# Design review: a helical minibinder for a NifU N-terminal domain protein

The starting design is an 80-residue minibinder that rests its second and third helices against the target, a NifU N-terminal domain-containing protein of the NIF FeS cluster assembly system from the Microgenomates group.

Target sequence: MSDLYQAVLLDELKHPQHKQSLPDPDSVARAVNVSCGDDLTVYLKFSSDQTILDIGWQGNGCAIAQVTMSLLSAHIQGKRVKDVMALTQSDLENLIGIKQISLGRVKCLMLGLEAVQRAIQKTKK

Starting design: HELLRKRELEREIRSYIKQLKSMRKEAKRKGKPTIFKMIEELIKIGEKFMAMEEKSLEEAEKMASFMRVLTRILANRVKA

This is the structural model for those sequences.
């Protein structure tokens, strides 16, 4: 992995996207990875046509968890709920540019998506 | 088959370079020097790759994927 890739991810970590709560969210969900100390809360607001109108998140975690959540939040804004529910580990690997993630880091990678999907499932729409 | 795919990937890489050159101008205009430097470096990497006489399909796939990810991230930062 090049020095440029690392610099870009570090910059994302320093300037995370959508890292804030939302006023009057439609759904809130939390995901925790106790082994790493990762703790993310996701806030979602939906449009009437079942799209992600707005997203916010708060919390702490390892660099992978935070960078992935930041990029994921930007990626899913405006997306259809069903398309977000269909996202996979491979999609997240592609999103941040990792081809092979160690088993120990899979939980960090997936934490944000788990929180997002849990928030969607809470609305039962 | 393999030649057609390599041509598609090279076309894709050229499109990222073109997009990045436009983004570079915007980053300068908006006074984002860190983003500007990252864009410049990515352009140089892409142009160096395109100047290589021999490129395998695997190398083209890796370069296209690398540039796709970084161009997307940097585009978000230029707009922010």
């Amino acid at each position: 992995m090049s020095d440029l890739y690392q610099a870009v991810l570090l910059d994302e970590l320093k300037h995370p996207q959508h890292k804030q709560s939302l006023p009057d969210p439609d759904s809130v969900a939390r995901a925790v990875n106790v082994s790493c100390g990762d703790d993310l809360t996701v806030y979602l607001k939906f449009s009437s046509d079942q799209t992600i109108l707005d997203i916010g998140w708060q919390g702490n975690g390892c660099a992978i968890a935070q960078v992935t959540m930041s990029l994921l939040s930007a990626h899913i804004q405006g997306k259809r709920v069903k398309d977000v529910m269909a996202l996979t580990q491979s999609d997240l690997e592609n999103l941040i540019g990792i081809k092979q993630i160690s088993l120990g880091r899979v939980k960090c990678l997936m934490l944000g998506l788990e929180a997002v999907q849990r928030a969607i499932q809470k609305t039962k729409k | 088959h393999e030649l057609l795919r390599k041509r598609e990937l090279e076309r894709e890489i050229r499109s990222y370079i073109k997009q990045l050159k436009s983004m570079r101008k915007e980053a300068k205009r908006k006074g984002k020097p860190t983003i500007f430097k990252m864009i410049e470096e990515l352009i140089k990497i892409g142009e160096k790759f395109m100047a290589m006489e021999e490129k395998s399909l695997e190398e083209a796939e890796k370069m296209a994927s690398f540039m796709r990810v970084l161009t997307r991230i940097l585009a978000n930062r230029v707009k922010a």

From helix 2, binder Met38, Glu41, Leu42 and Ile45 surround target Leu4. From helix 3, binder Leu70 and Ile73 cover target Val8, Val69 meets target Gly97, and Arg77 forms a salt bridge with target Asp11. Every structure and binding outcome here is predicted, and none is measured.

## 1. L74Q

Binder Leu74, on helix 3, only grazes target Val8. With glutamine there, the design is far less likely to bind, by the model. No reliable pose emerges, perhaps because a polar amide is costly beside a nonpolar patch.

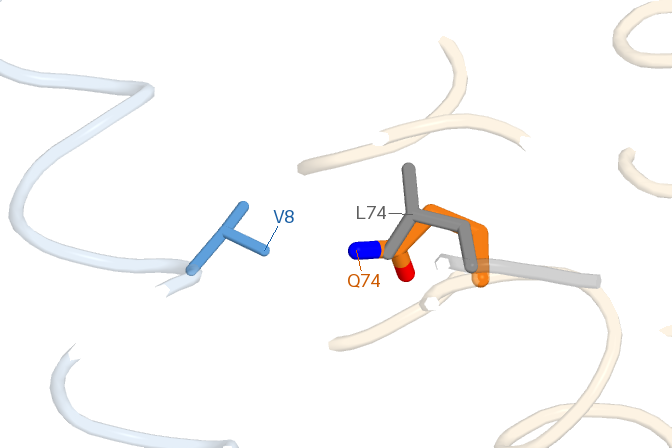
L74Q beside target Val8, with the old side chain gray, the new one orange and target residues blue. Only one of the repeated predictions is pictured each time, with dashes for its possible hydrogen bonds; the text counts only contacts that most of the models share.

## 2. M38T/V69L/I73Y

Binder Met38 spans target Leu4, Ala7, Val8 and Asp11, Val69 touches target Gly97, and Ile73 meets target Val8 and Leu71. The modelled chance of binding falls sharply, and the binder's placement becomes uncertain. Threonine may be too short, or the larger residues may crowd the interface.

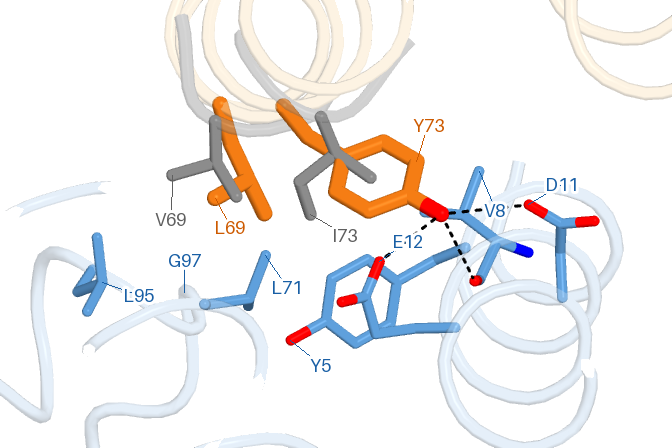
I73Y and V69L near target Val8, Leu71, Leu95 and Gly97.

## 3. E41I/I73L/R77L

These edits replace binder Glu41 against target Leu4, Ile73 against target Val8 and Leu71, and Arg77 against target Asp11 and His15. The model finds binding much less likely and offers no dependable pose. Leucine cannot keep the salt bridge, a plausible cause, though the other edits may contribute.

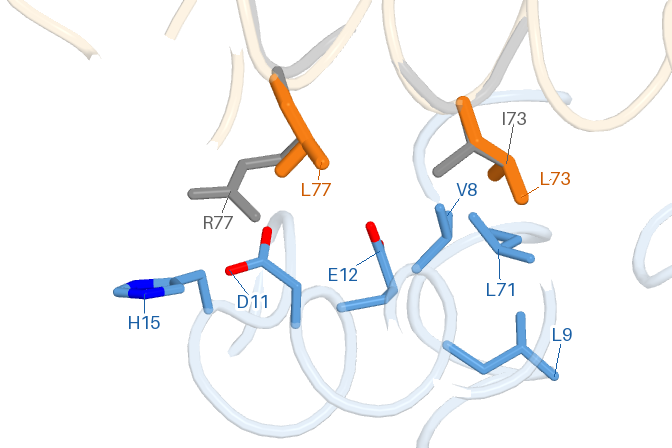
I73L and R77L, overlaid on the earlier pose, near target Val8, Asp11, His15 and Leu71.

## 4. S65Y

Binder Ser65, on helix 3, has no consistent contact with the target. The tyrosine variant is more likely to bind, by the model, and becomes the working design. Tyr65 hydrogen-bonds to target Asn94 and lies against Gly97 and Lys99. Its ring probably covers a loop beyond serine's reach while presenting a hydroxyl to a polar partner.

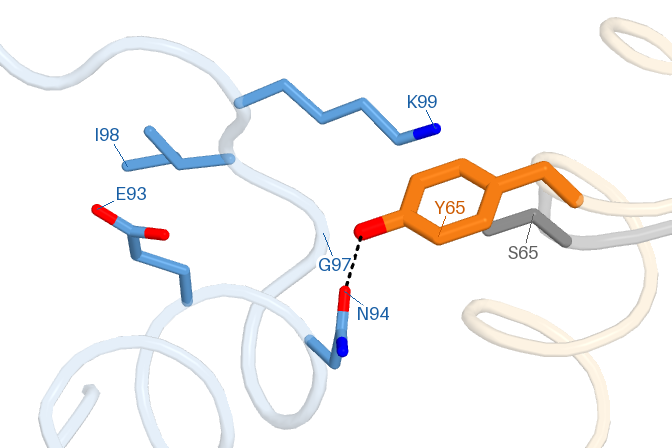
S65Y beside target Asn94, Gly97 and Lys99.

## 5. L74K

Lysine replaces binder Leu74 at its light contact with target Val8. By the model, binding becomes far less likely. Lys74 does pack against Val8 and forms a salt bridge with target Asp11, so added contacts are no guarantee. As with glutamine, partly burying a polar group may cost more than it returns.

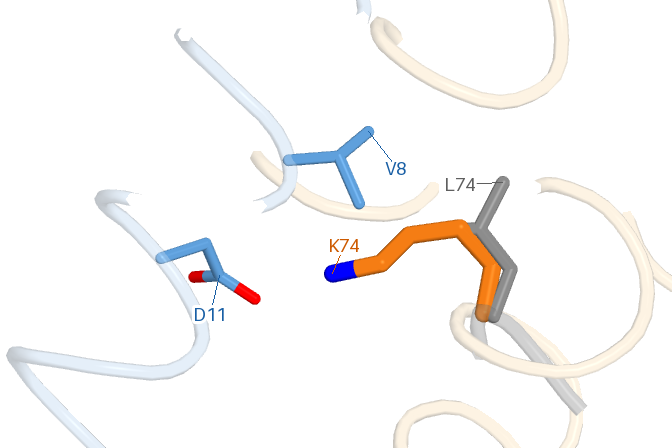
L74K beside target Val8 and Asp11.

## 6. F66W/N76Q

On helix 3, binder Phe66 now just brushes target Tyr5, while Asn76 skims target Gln17 and Ala74. The pair raises the predicted likelihood of binding, and both edits enter the working design.

Trp66 covers target Met1, Tyr5 and Gly97, and binder Leu42 and Ile45 also reach Met1. Gln76, one carbon longer than asparagine, hydrogen-bonds to target Gln17 and the Leu71 backbone and rests on Ala74. Either the broader ring or the longer amide could explain the gain.

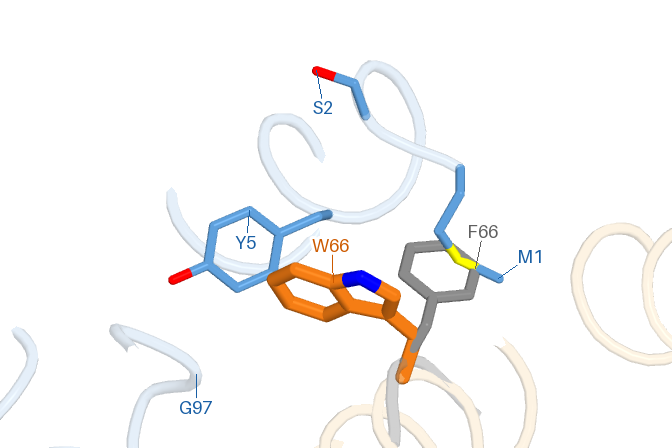
F66W among target Met1, Ser2, Tyr5 and Gly97.

## 7. Y65M/R72Y

Binder Tyr65 lies on target Gly97 and Lys99, and Arg72 lightly touches target Asn94 and Leu95. This variant is less likely to bind, by the model. Tyr72 gains a hydrogen bond to target His75 and packs on His75 and Leu95, but Met65 only grazes Lys99. Lost loop coverage may outweigh the gain, though the edits are not separated.

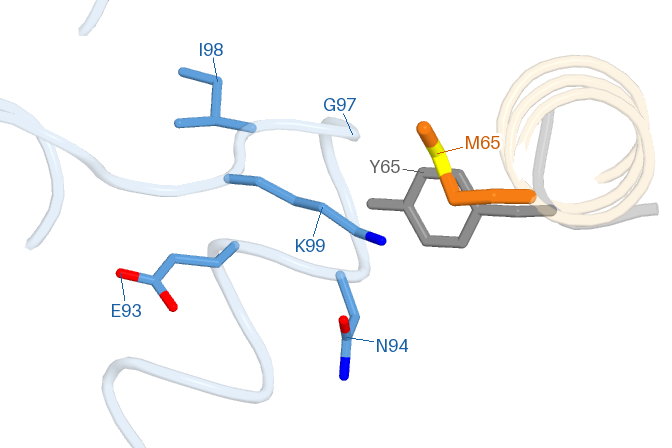
Y65M beside target Asn94, Gly97 and Lys99.

## 8. M38L/E41L

On helix 2, binder Met38 covers target Leu4, Ala7, Val8 and Asp11, and Glu41 leans on Leu4. With two leucines, predicted binding is much less likely. Leu41 still meets Leu4, but Leu38 misses Ala7 and Asp11, and binder Gln76 loses its backbone hydrogen bond. Leucine's shorter reach at 38 may be part of the cost.

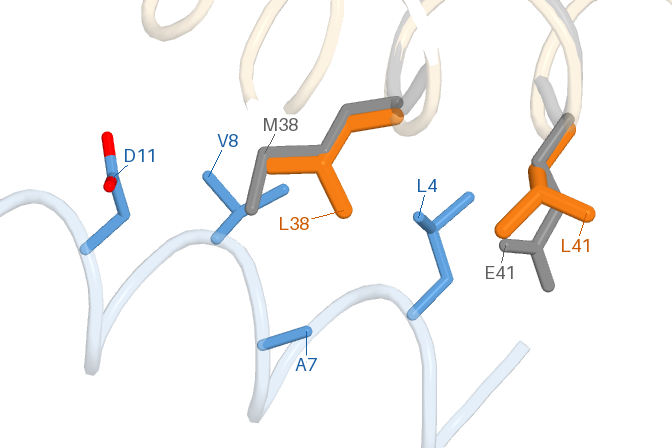
M38L and E41L against target Leu4, Ala7, Val8 and Asp11.

## 9. L42E/L70H/L74I

Three binder leucines change: Leu42 on target Met1 and Leu4, Leu70 on target Leu4, Tyr5 and Val8, and Leu74 at the edge of Val8. The modelled odds of binding drop steeply, leaving no trustworthy pose. Glutamate and histidine probably disrupt this hydrophobic cluster, and the isoleucine's effect is unknown.

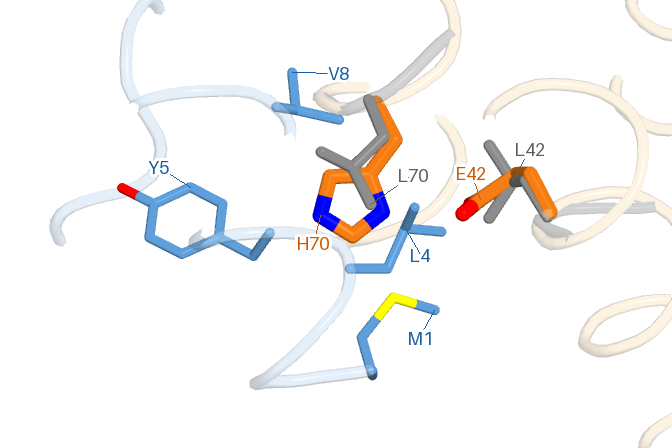
L70H and L42E, overlaid on the earlier pose, near target Met1, Leu4, Tyr5 and Val8.

## 10. M38F

Phenylalanine replaces binder Met38 over target Leu4, Ala7, Val8 and Asp11. The design is about as likely to bind as before, by the model, so the working design keeps methionine. Phe38 covers the same residues, suggesting that a ring fills this site equally well. Binder Leu74 takes over from Ile73 against target Val8.

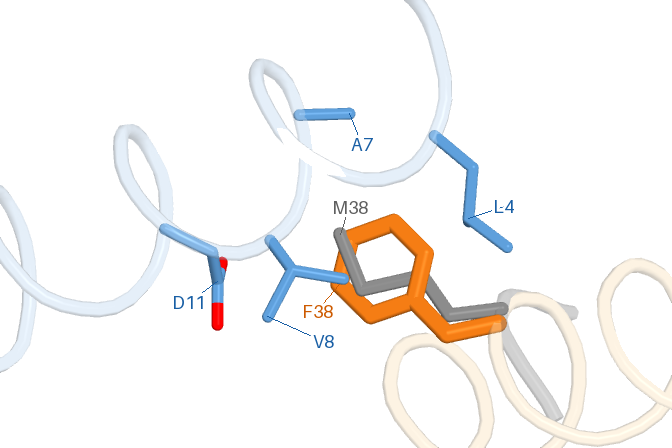
M38F against target Leu4, Ala7, Val8 and Asp11.

## 11. R72T

Binder Arg72 makes only glancing contact with target Asn94 and Leu95. Threonine leaves the design less likely to bind, according to the model. Thr72 has no steady partner, and binder Tyr65 loses target Gly97. A long side chain here may help seat the neighbouring part of helix 3.

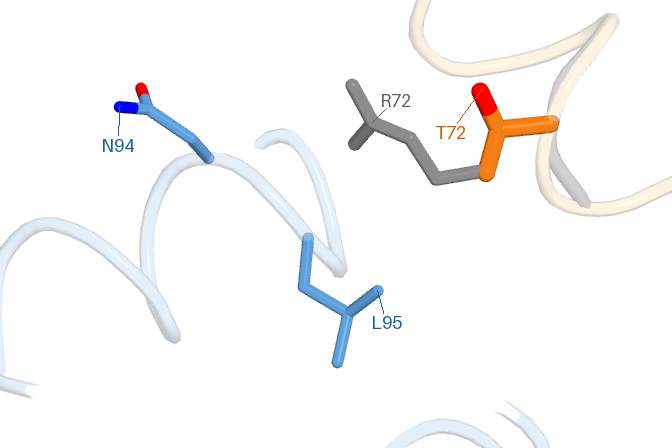
R72T near target Asn94 and Leu95.

## 12. L42Y/Y65R

Binder Leu42 sits on target Met1 and Leu4, and Tyr65 on target Gly97 and Lys99. The model rates this variant far less likely to bind and cannot place it confidently. Tyrosine may crowd Leu4, while arginine gives up the ring and could repel Lys99.

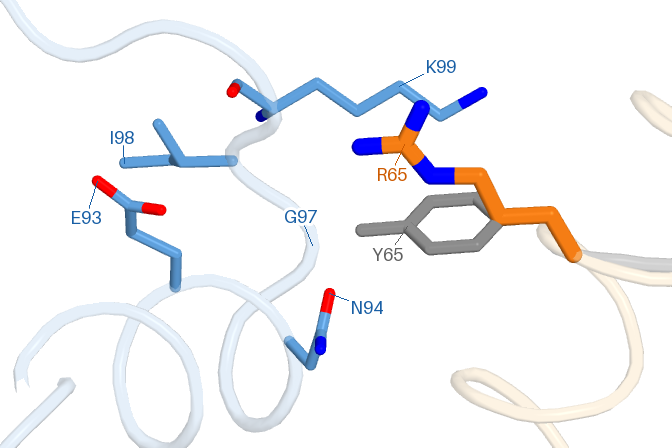
Y65R, overlaid on the earlier pose, near target Asn94, Gly97 and Lys99.

## 13. M38F/M52K/W66F

Binder Met38 covers target Leu4, Ala7, Val8 and Asp11, Met52 lies in a loop without steady target contact, and Trp66 meets target Met1, Tyr5 and Gly97. Together the edits make binding more likely, by the model, and all three join the working design.

Phe38 keeps the same partners, Lys52 gains none, and Phe66 settles on target Met1 and Leu4. Binder Leu74 again replaces Ile73 on target Val8, while Leu42 and Ile45 release Met1. The contacts do not clearly explain the gain. M38F alone was neutral, so the other edits or their combination presumably matter.

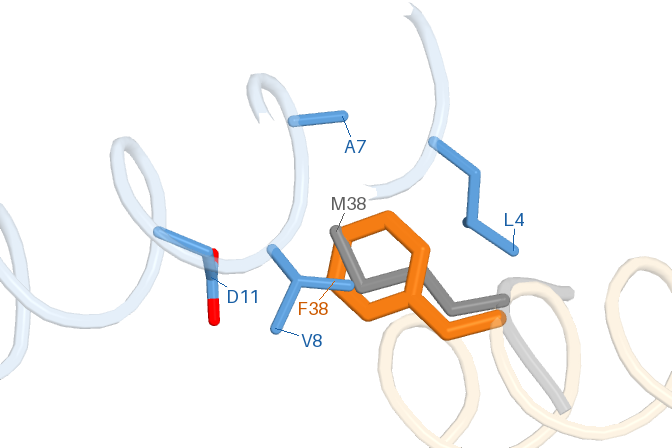
M38F beside target Leu4, Ala7, Val8 and Asp11.

## 14. E41M/R72T/R77Y

Binder Glu41 touches target Leu4, Arg72 skims target Asn94 and Leu95, and Arg77 now bridges target Asp11 and Glu12 while resting on Gln17. Binding is predicted to be much less likely, with no settled pose. R72T was already unfavorable alone, and removing the charge at 77 probably adds to the loss.

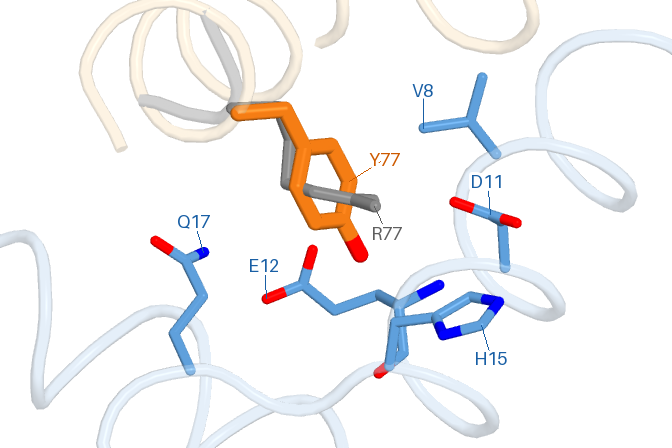
R77Y, overlaid on the earlier pose, near target Asp11, Glu12, His15 and Gln17.

## 15. F38L/Y65S/M67L

Binder Phe38 spans target Leu4, Ala7, Val8 and Asp11, Tyr65 engages target Asn94, Gly97 and Lys99, and Met67 has no regular partner. By the model, this design is far less likely to bind.

Leu38 retains only Val8 and Asp11, and neither Ser65 nor Leu67 holds a contact. Binder Arg72 gains a hydrogen bond to the target Leu95 backbone and Ile73 regains Val8, but Gln76 loses its backbone bond. Shrinking both aromatic residues is the likeliest explanation.

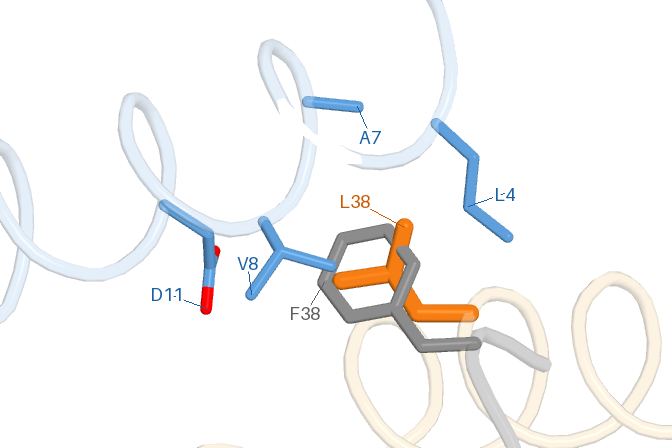
F38L against target Leu4, Ala7, Val8 and Asp11.

## 16. E41L

Binder Glu41 rests against target Leu4. Leucine lowers the modelled likelihood of binding. It still touches Leu4, so the contacts offer no explanation, although glutamate may better suit a partly exposed edge. This edit may also account for some of the loss in step 8.

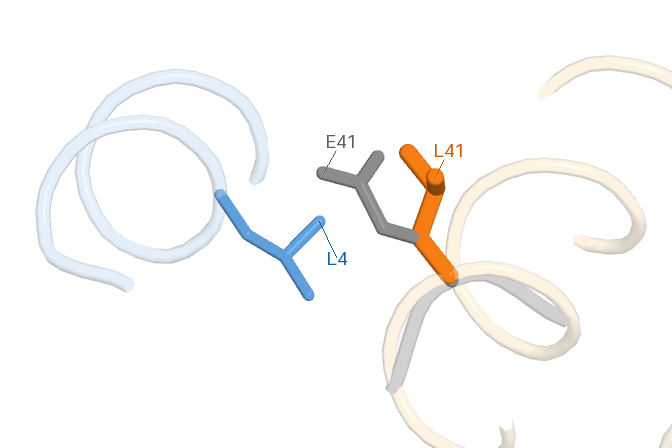
E41L beside target Leu4.

## The resulting design and what the target wants

The best design is the one from step 13, carrying M38F/M52K/S65Y/N76Q relative to the start. It is far more likely to bind than the starting design, by the model, and its predicted interface is confident.

Final design: HELLRKRELEREIRSYIKQLKSMRKEAKRKGKPTIFKFIEELIKIGEKFMAKEEKSLEEAEKMAYFMRVLTRILAQRVKA

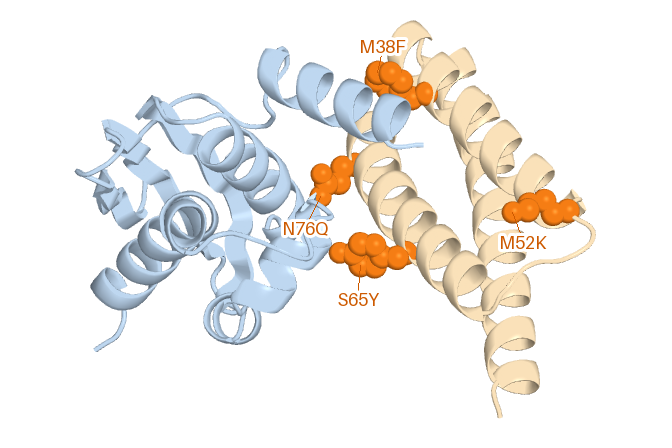
The whole final complex, with the target pale blue, the binder pale orange and side chains that differ from the start as orange spheres.

The predictions favor hydrophobic cover over target Leu4, Tyr5 and Val8, supplied by binder Leu42, Ile45, Phe66, Leu70 and Leu74, with Val69 and Ile73 alongside on target Gly97 and Leu71. Binder position 38 suits methionine or phenylalanine, both of which span target Leu4 to Asp11. Tyrosine at binder position 65, against target Asn94, Gly97 and Lys99, is the only gain isolated by a single edit.

Around this core, the predictions favor binder Arg77 facing target Asp11 and Glu12, and Gln76 reaching target Gln17 and the Leu71 backbone, though neither was changed alone. On the binder, they argue against glutamine or lysine at 74, threonine at 72 and leucine at 41. Grouped edits also caution against smaller residues at 38, polar residues at 42 or 70, and losing the ring at 65.